# Fitting a nanobody to a MurNAc-LAA domain

How does a binder settle onto a surface where acids, bases and greasy side chains lie side by side? That is the problem posed by this MurNAc-LAA domain-containing protein from Actinomycetes, whose site mixes histidines, carboxylates and arginines with aromatic rings and loop backbone. Covering a polar group costs it its water, and a binder has to offer something in return.

Target sequence: MPMTNSPFTRRRALLAAAAGAGVAVAPWAASPALAATPRVYIDPGHGGTDSGATGNGLQEKTVTLNIALQVRNMLASYPVLVRMSRTTDITRSLTYRSDDANAWGATIFIAIHINAGGGTGFESFRYPGVGATTQRLHSLMHSNVIAGMRTVSAVTDRGQKTADFHVLRETAMPAVLTENLFIDTVSNANLLKNASFLTATARGHTNGILRFLGL

Starting nanobody: QVQLQESGGGLVQPGGSLRLSCAASGFTFSDYFMSWVRQAPEKGLEWVSTISSRSRSTYYKDSVKGRFTVSRDNAKNTLYLQMNSLKPEDAAQYYCARVPDLDGSPYHVPIELRGQGTQVTVSS

Folding the sequences together gives this model.
Amino acid sequence: MPMTNSPFTRRRALLAAAAGAGVAVAPWAASPALAATPRVYIDPGHGGTDSGATGNGLQEKTVTLNIALQVRNMLASYPVLVRMSRTTDITRSLTYRSDDANAWGATIFIAIHINAGGGTGFESFRYPGVGATTQRLHSLMHSNVIAGMRTVSAVTDRGQKTADFHVLRETAMPAVLTENLFIDTVSNANLLKNASFLTATARGHTNGILRFLGL
Amino acid sequence: QVQLQESGGGLVQPGGSLRLSCAASGFTFSDYFMSWVRQAPEKGLEWVSTISSRSRSTYYKDSVKGRFTVSRDNAKNTLYLQMNSLKPEDAAQYYCARVPDLDGSPYHVPIELRGQGTQVTVSS
């Protein structure tokens, strides 16, 4: 019996009378249904036996987990529930990540990755052909992450894109995947080794999430 | 038994073209994403391109985008790589690989699911 639409106001009969006619008590507007607490799913890419991309002394699985744990910690003071596909260096299949988020009933899904292939800068992805809600999530995540990164260093904006990635295709809620610089590009890797940069990146993710949720 | 066999390599001048093929057997080819990877001497495996199971999406390493085209023929269980405007830095042993699914980092391809490779040499 989930509410699929308006979270507010069962209209109880409302009766109001003009002055001089006995005041009919307006039928009580139903108390606003409390909006369900948002459920934020954070998916640090790779882990365990899957290092992800490697380069310049870094492993993607380590950097993604660092950023994701900081996002969770920053969200801890807000009225949201956070679940992660992993909180330690363990292996999680792609199917596990999407199934776990779906079974938990996530409000939004955020995958955190590091790019490879010799480029530079930040890009992010949504699934092709998604509706306005996912497009709004994508726009807010992209703008806030790059703004966060830019508090520390110049960062090339590679744009908002679409891709047929498993976790974007198989999740049942608005989903975005961020590619946070290139692990195999020395300038980018130096930023990924910089603790202030990783914190700024996590702050950007957190701000995008909060802006989407109206918190 | 999964088998992948690459062919179509050879010697080409800079600016030339080659078309690589990869014949697949032992699995339902149309169910899998497929990738091209390459290895130059004394270097690790480098991802080149990926194509989705139904050819709806293609992905390229930045340095080959616009020059290389990945395609597949699911009826023939064959993956292709059209390489145009070849440069000396494209010289490598090229392998096709089966990809379980895309995780946002298509650049990590399991080595155990690739063929013996085909050599591309670019000489001036």

Every structure and effect described here comes from a computational prediction, not a measurement. Numbering runs sequentially along each chain, without an antibody scheme. The nanobody approaches with its three variable loops, CDR1 to CDR3, and part of its framework. Each round mutates the best design so far and is compared with it.

## Round 1: D101L

Q: Binder D101, in CDR3, forms a salt bridge with target R169 and rests against target H166, with which it shares a hydrogen bond. Can leucine take its place?

A: The predicted effect is negative, and the starting design stays. No reliable binding pose emerges. Leucine has a similar branched shape but no charge or hydrogen-bonding group, so lost polar interactions are the likely cause.

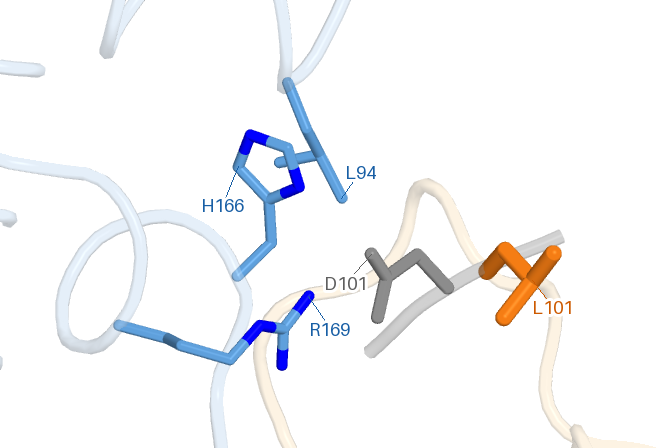
D101L beside target L94, H166 and R169, with the old side chain gray, the new one orange and target residues blue. Only one of the repeated predictions is pictured each time, with dashes for its possible hydrogen bonds; the text goes by what most predictions agree on, which may be fewer bonds.

## Round 2: Y59L+D101V

Q: Binder Y59, in CDR2, touches target A163 and hydrogen-bonds to the backbone of target D164. What if it becomes leucine while D101, the partner of target H166 and R169, becomes valine?

A: Predicted affinity decreases, and the pair is dropped. The complex is too uncertain to read. Removing the acid may again matter, but the two effects cannot be separated.

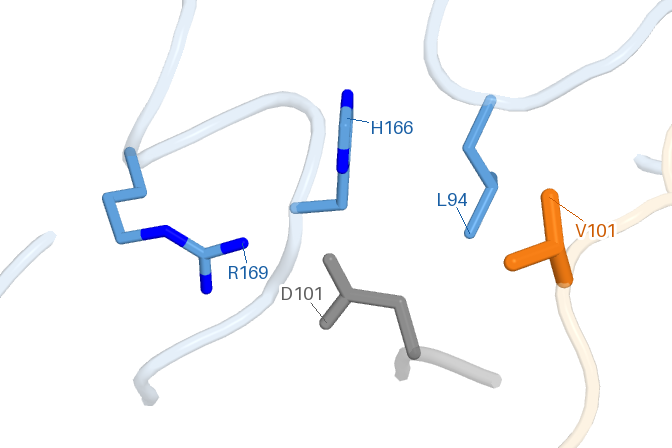
D101V laid onto the earlier pose, near target L94, H166 and R169.

## Round 3: R56I+D103E

Q: In CDR2, R56 only grazes target Y127. In CDR3, D103 lies against target L94, bonds through its backbone to target H113, and sits near the like charge of target D50. What do isoleucine and a longer acid do?

A: The pair is predicted to be advantageous and is carried forward. Binder I56 meets target P128, while E103 hydrogen-bonds to target H46 and fits against H46, L94 and H113, still close to D50. Longer reach and a new nonpolar contact may both help, though neither is tested alone.

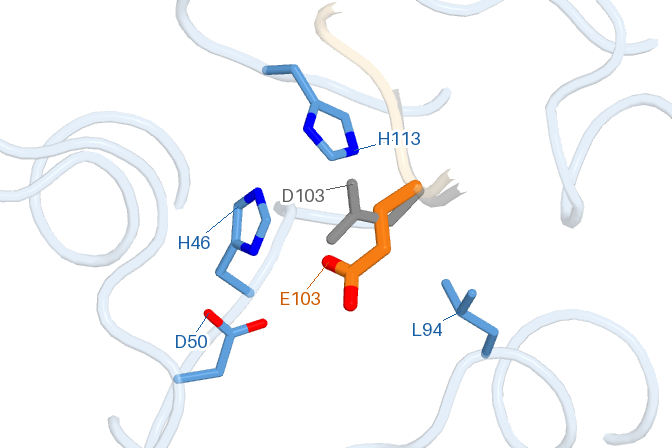
D103E among target H46, D50, L94 and H113.

## Round 4: Y59M

Q: Binder Y59 still hydrogen-bonds to the backbone of target D164. What follows from exchanging it for methionine?

A: Predicted affinity increases greatly, and M59 is kept. It nestles against target F125 and F165, suggesting that a flexible, nonpolar chain suits these rings better than a rigid phenol does. The neighbours adjust too: binder I56 gains contact with target Y127 and D164, and binder S57 with target A163, while binder P106 and Y107 leave target F165 and N115, respectively.

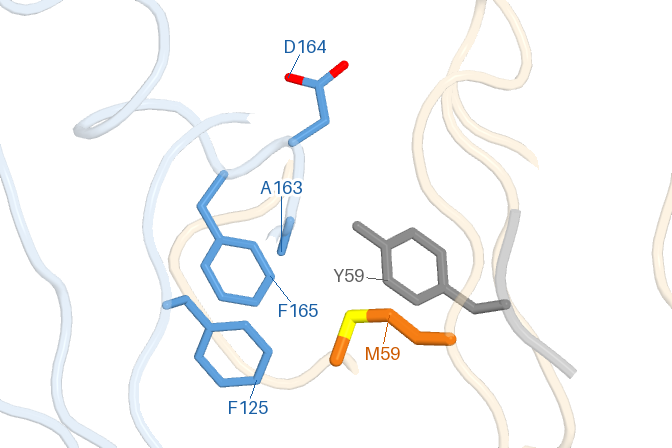
Y59M with target F125, A163, D164 and F165.

## Round 5: S52N

Q: Binder S52, in CDR2, rests against target D164. How does asparagine compare?

A: The predicted effect is positive, so N52 joins the best design so far. It keeps the contact and adds a hydrogen bond to target D164, probably because its amide reaches farther than a serine hydroxyl. Binder I56 meanwhile loses its packing against target Y127 and D164.

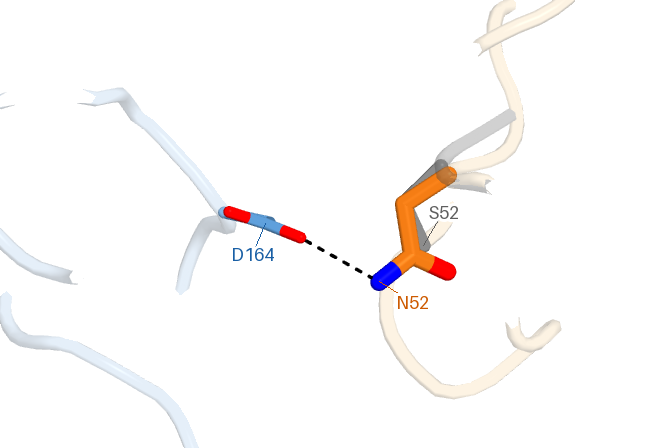
S52N next to target D164.

## Round 6: F33V

Q: From CDR1, F33 also leans on target D164. What happens with valine, which is hydrophobic but smaller?

A: It is predicted to be strongly damaging, and F33 stays. V33 makes no lasting contact with the target. It seems too short to fill the space that the ring occupies.

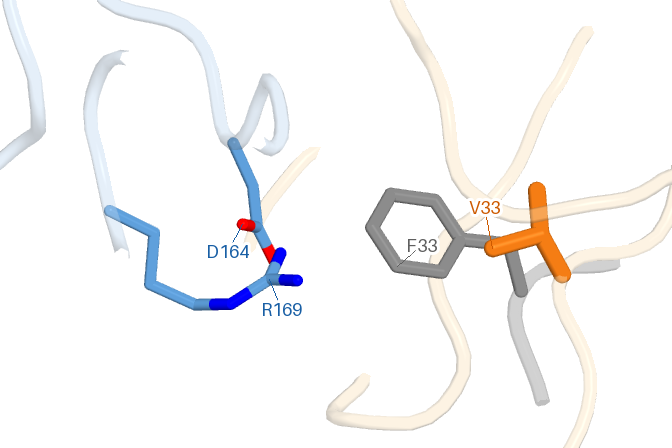
F33V near target D164 and R169.

## Round 7: L102F+S105D

Q: In CDR3, L102 lies against target F165 and shares a backbone-to-backbone hydrogen bond with target H166. Binder S105 bonds to target E179 through both backbone and side chain. How do a ring and an acid fare here?

A: Predicted affinity decreases sharply, and neither is kept. The pose shifts, although F102 retains leucine's contacts. D105 keeps the backbone bond and hydrogen-bonds to target H46 and H113, but sits near target E60 and E179. Repulsion among these acids is plausible, though the larger ring may contribute.

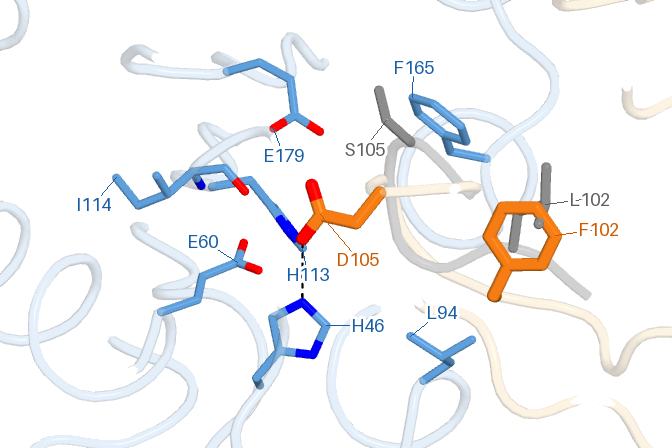
L102F+S105D with target H46, E60, H113, F165 and E179.

## Round 8: F33V+S105R

Q: Suppose binder F33, against target D164, becomes valine, while S105, bonded to target E179, becomes a positively charged arginine. What is the net result?

A: The predicted effect is strongly negative, and the pair is set aside. The nanobody has no dependable placement. Because F33V alone is already very costly, this says little about arginine.

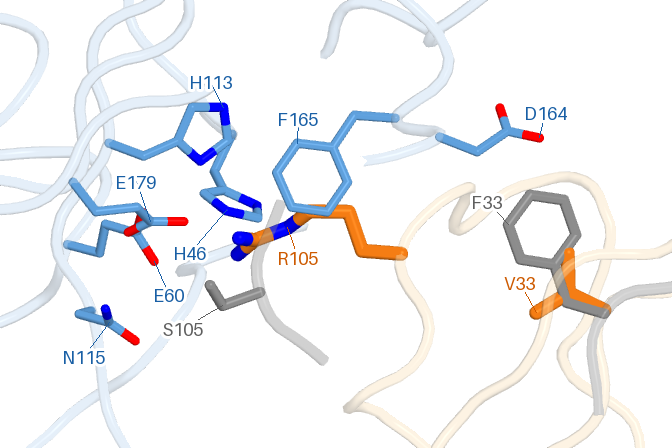
F33V+S105R laid onto the earlier pose, with target residues including E60, D164 and E179.

## Round 9: M59Y

Q: Binder M59 contacts target F125 and F165. With N52 now present, how does a return to tyrosine go?

A: Predicted affinity decreases greatly, so methionine remains. Y59 touches target A163 and F165 and regains its bond to the D164 backbone, but misses F125. Binder S57 loses its own packing and backbone-directed bond at target D164. Tyrosine may therefore both fit the rings less well and displace a useful neighbour.

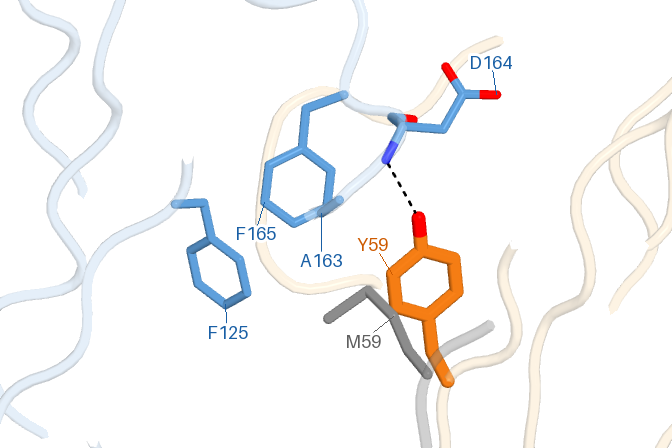
M59Y beside target F125, A163, D164 and F165.

## Round 10: L102V+S105L

Q: Binder L102 sits on target F165, and S105 hydrogen-bonds to target E179. What if the first shrinks to valine and the second grows to leucine?

A: The combination is predicted to be very damaging and is discarded. V102 keeps the same partners, and L105 presses on target F125, F165 and E179 with its backbone bond intact. However, the pose moves, separating binder Y107 from target A116 and binder H108 from target A53. The added packing may come at the expense of the loop's fit, with either mutation responsible.

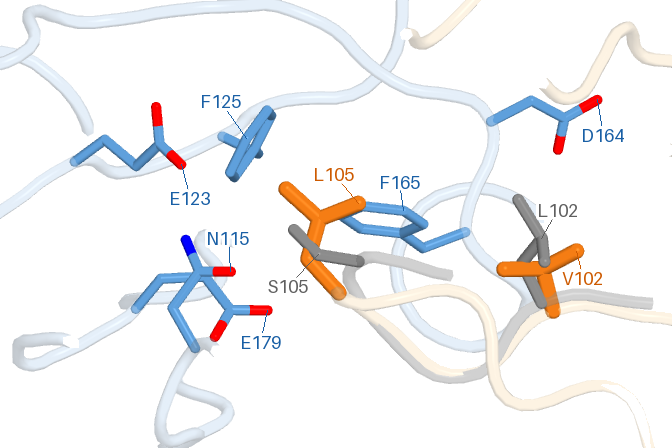
L102V+S105L with target N115, E123, F125, D164, F165 and E179.

## Round 11: L102K

Q: Can lysine, a long chain with a charged tip, stand in for binder L102 against target F165?

A: The predicted effect is strongly negative, and leucine stays. There is no trustworthy pose to inspect, but placing a charge in this nonpolar contact probably costs too much hydration.

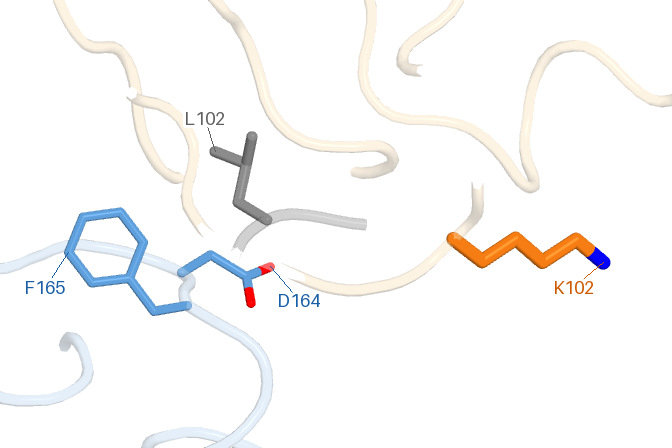
L102K laid onto the earlier pose, near target D164 and F165.

## Round 12: S57Q

Q: Binder S57, in CDR2, touches target D164 and hydrogen-bonds to its backbone. What does the longer glutamine do?

A: Predicted affinity decreases, and serine is retained. Q57 contacts target P128 and D164 but lacks the hydrogen bond, which suggests that a short polar group fits this spacing better. Elsewhere, binder Y107 replaces H108 against target A53 and gains a hydrogen bond to target E60.

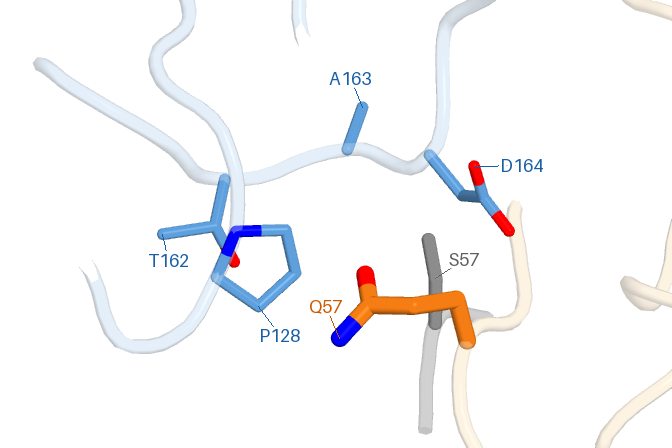
S57Q with target P128, T162, A163 and D164.

## Round 13: I56M

Q: Binder I56 now only brushes target Y127 and P128. Does it matter if it becomes methionine?

A: The mutation is predicted to be severely damaging and is not kept. M56 finds no steady partner, and binder S57 loses its hydrogen bond and packing at target D164. The light contacts of I56 do not explain so large an effect; its branched side chain may help position CDR2.

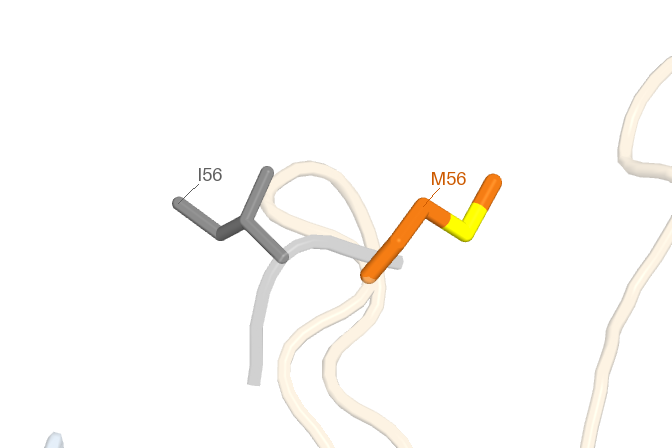
I56M with the old binder laid onto the new pose and no target residue close enough to draw.

## Round 14: N52D

Q: Binder N52 touches and hydrogen-bonds to target D164. Aspartate has almost the same shape, so how does it behave?

A: Predicted affinity decreases steeply, leaving N52 in place. D52 still touches target D164, but the hydrogen bond gives way to two neighbouring negative charges. Repulsion and the loss of a donor are the likely reasons.

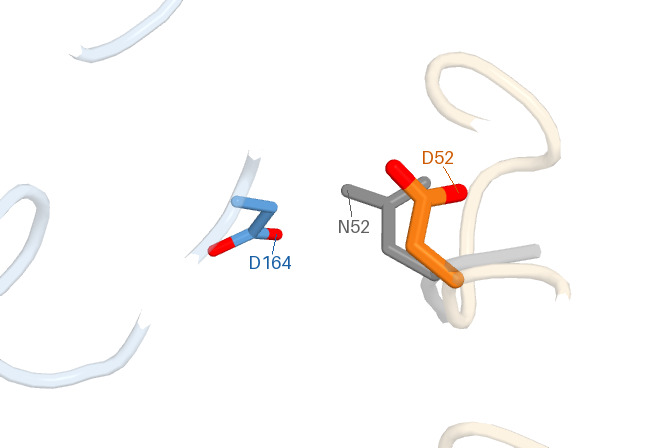
N52D next to target D164.

## Round 15: M59L+D101Y

Q: Binder M59 meets target F125 and F165, while D101 pairs with target H166 and R169. What comes of leucine at the first position and tyrosine at the second?

A: The predicted effect is large and negative, and both are dropped. No convincing complex is modelled. This fits the other replacements of D101, although leucine may share the blame.

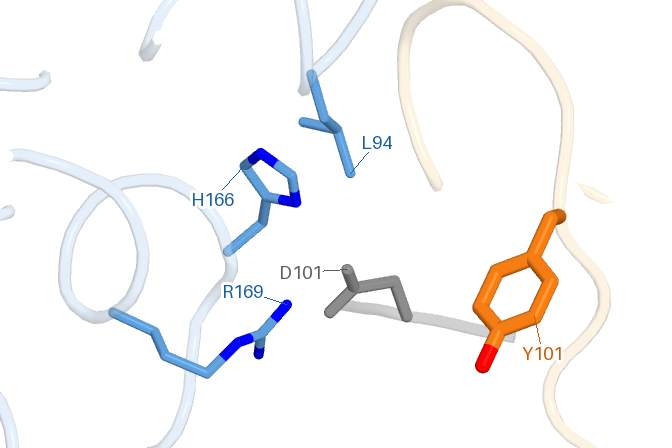
D101Y laid onto the earlier pose, near target L94, H166 and R169.

## Round 16: Y107T

Q: Binder Y107, in CDR3, lies along target A116 and G117. What changes with the much smaller threonine?

A: It is predicted to be tolerated, with no clear gain, so tyrosine stays. T107 touches the same residues, and binder H108 adds a hydrogen bond to the backbone of target A53. This contact apparently does not require a ring.

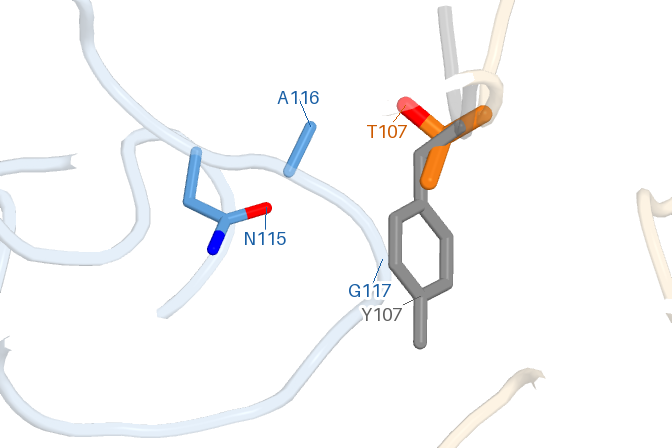
Y107T beside target N115, A116 and G117.

## Round 17: S105H

Q: Binder S105 bonds to target E179 through its hydroxyl and its backbone. What happens when histidine replaces it?

A: Predicted affinity is about unchanged, and serine is retained. H105 loses the side-chain bond, keeps the backbone bond and touches target N115. Either the hydroxyl contributes little or the new contact compensates.

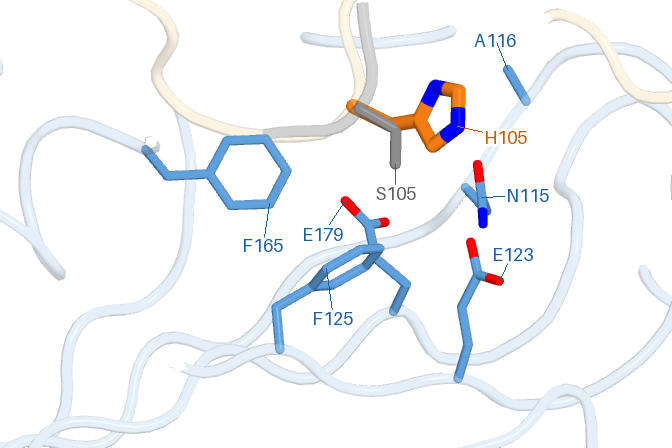
S105H among target N115, A116, E123, F125, F165 and E179.

## Round 18: L102N+S105R

Q: What if asparagine replaces binder L102 against target F165, while arginine replaces binder S105 beside target E179?

A: Together they are predicted to be highly damaging, and neither is adopted. The pose is too uncertain to assign contacts. A polar residue at 102 may be unsuitable, as lysine suggests, but the share due to arginine is unknown.

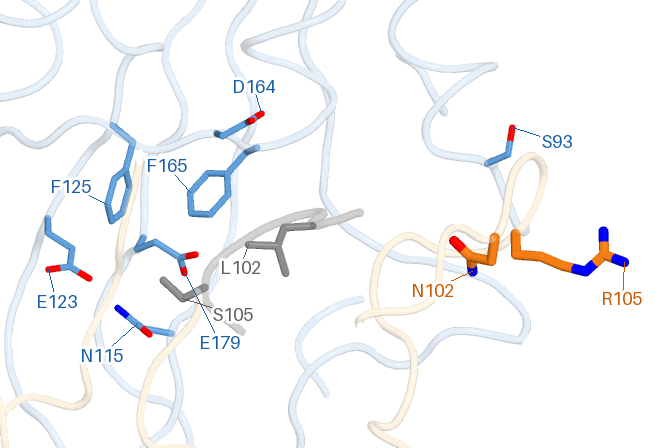
L102N+S105R laid onto the earlier pose, with target residues including E123, F125, F165 and E179.

## What this target wants from a binder

The best design overall carries S52N+R56I+Y59M+D103E, and its predicted affinity is far higher than that of the start.

Final sequence: QVQLQESGGGLVQPGGSLRLSCAASGFTFSDYFMSWVRQAPEKGLEWVSTINSRSISTMYKDSVKGRFTVSRDNAKNTLYLQMNSLKPEDAAQYYCARVPDLEGSPYHVPIELRGQGTQVTVSS

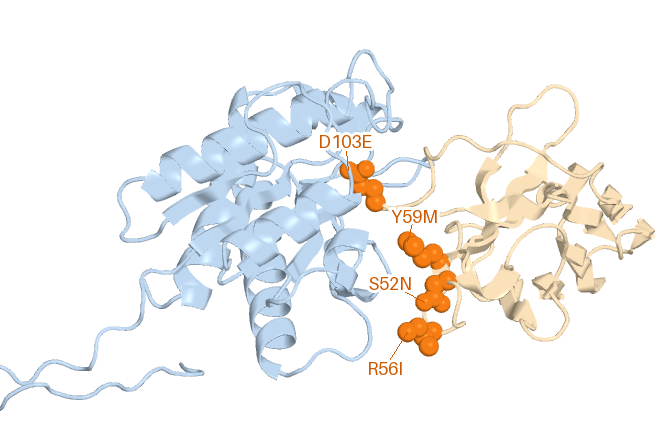
The final complex, with the target pale blue, the binder pale orange and side chains that differ from the start as orange spheres.

Around target D164, the predictions favor an aromatic ring at binder position 33, a neutral hydrogen-bond donor at 52 and a small hydroxyl at 57. Isoleucine is preferred to methionine at 56, perhaps for loop shape. Against target F125 and F165, they favor flexible, nonpolar methionine at 59 over tyrosine, a preference seen in both directions.

In CDR3, they favor aspartate at 101 for target H166 and R169, and leucine at 102 for target F165. Glutamate at 103 reaches target H46 and, in the final model, forms a salt bridge with target R97, though its benefit is seen only together with R56I. There is more freedom at 105, which accepts histidine, and at 107, which accepts threonine. Other modelled contacts remain untested, including binder K61 with the target G117 backbone, binder D62 with target R158, and binder H108 with target H46.

The predictions argue against an acid at 52, a small side chain at 33, lysine at 102 and removal of the acid at 101. Aspartate, leucine and arginine at 105 are suspect, but appear only in paired mutations. Overall, the favored binder meets the target's phenylalanines with nonpolar side chains and gives its polar groups partners of suitable length and charge.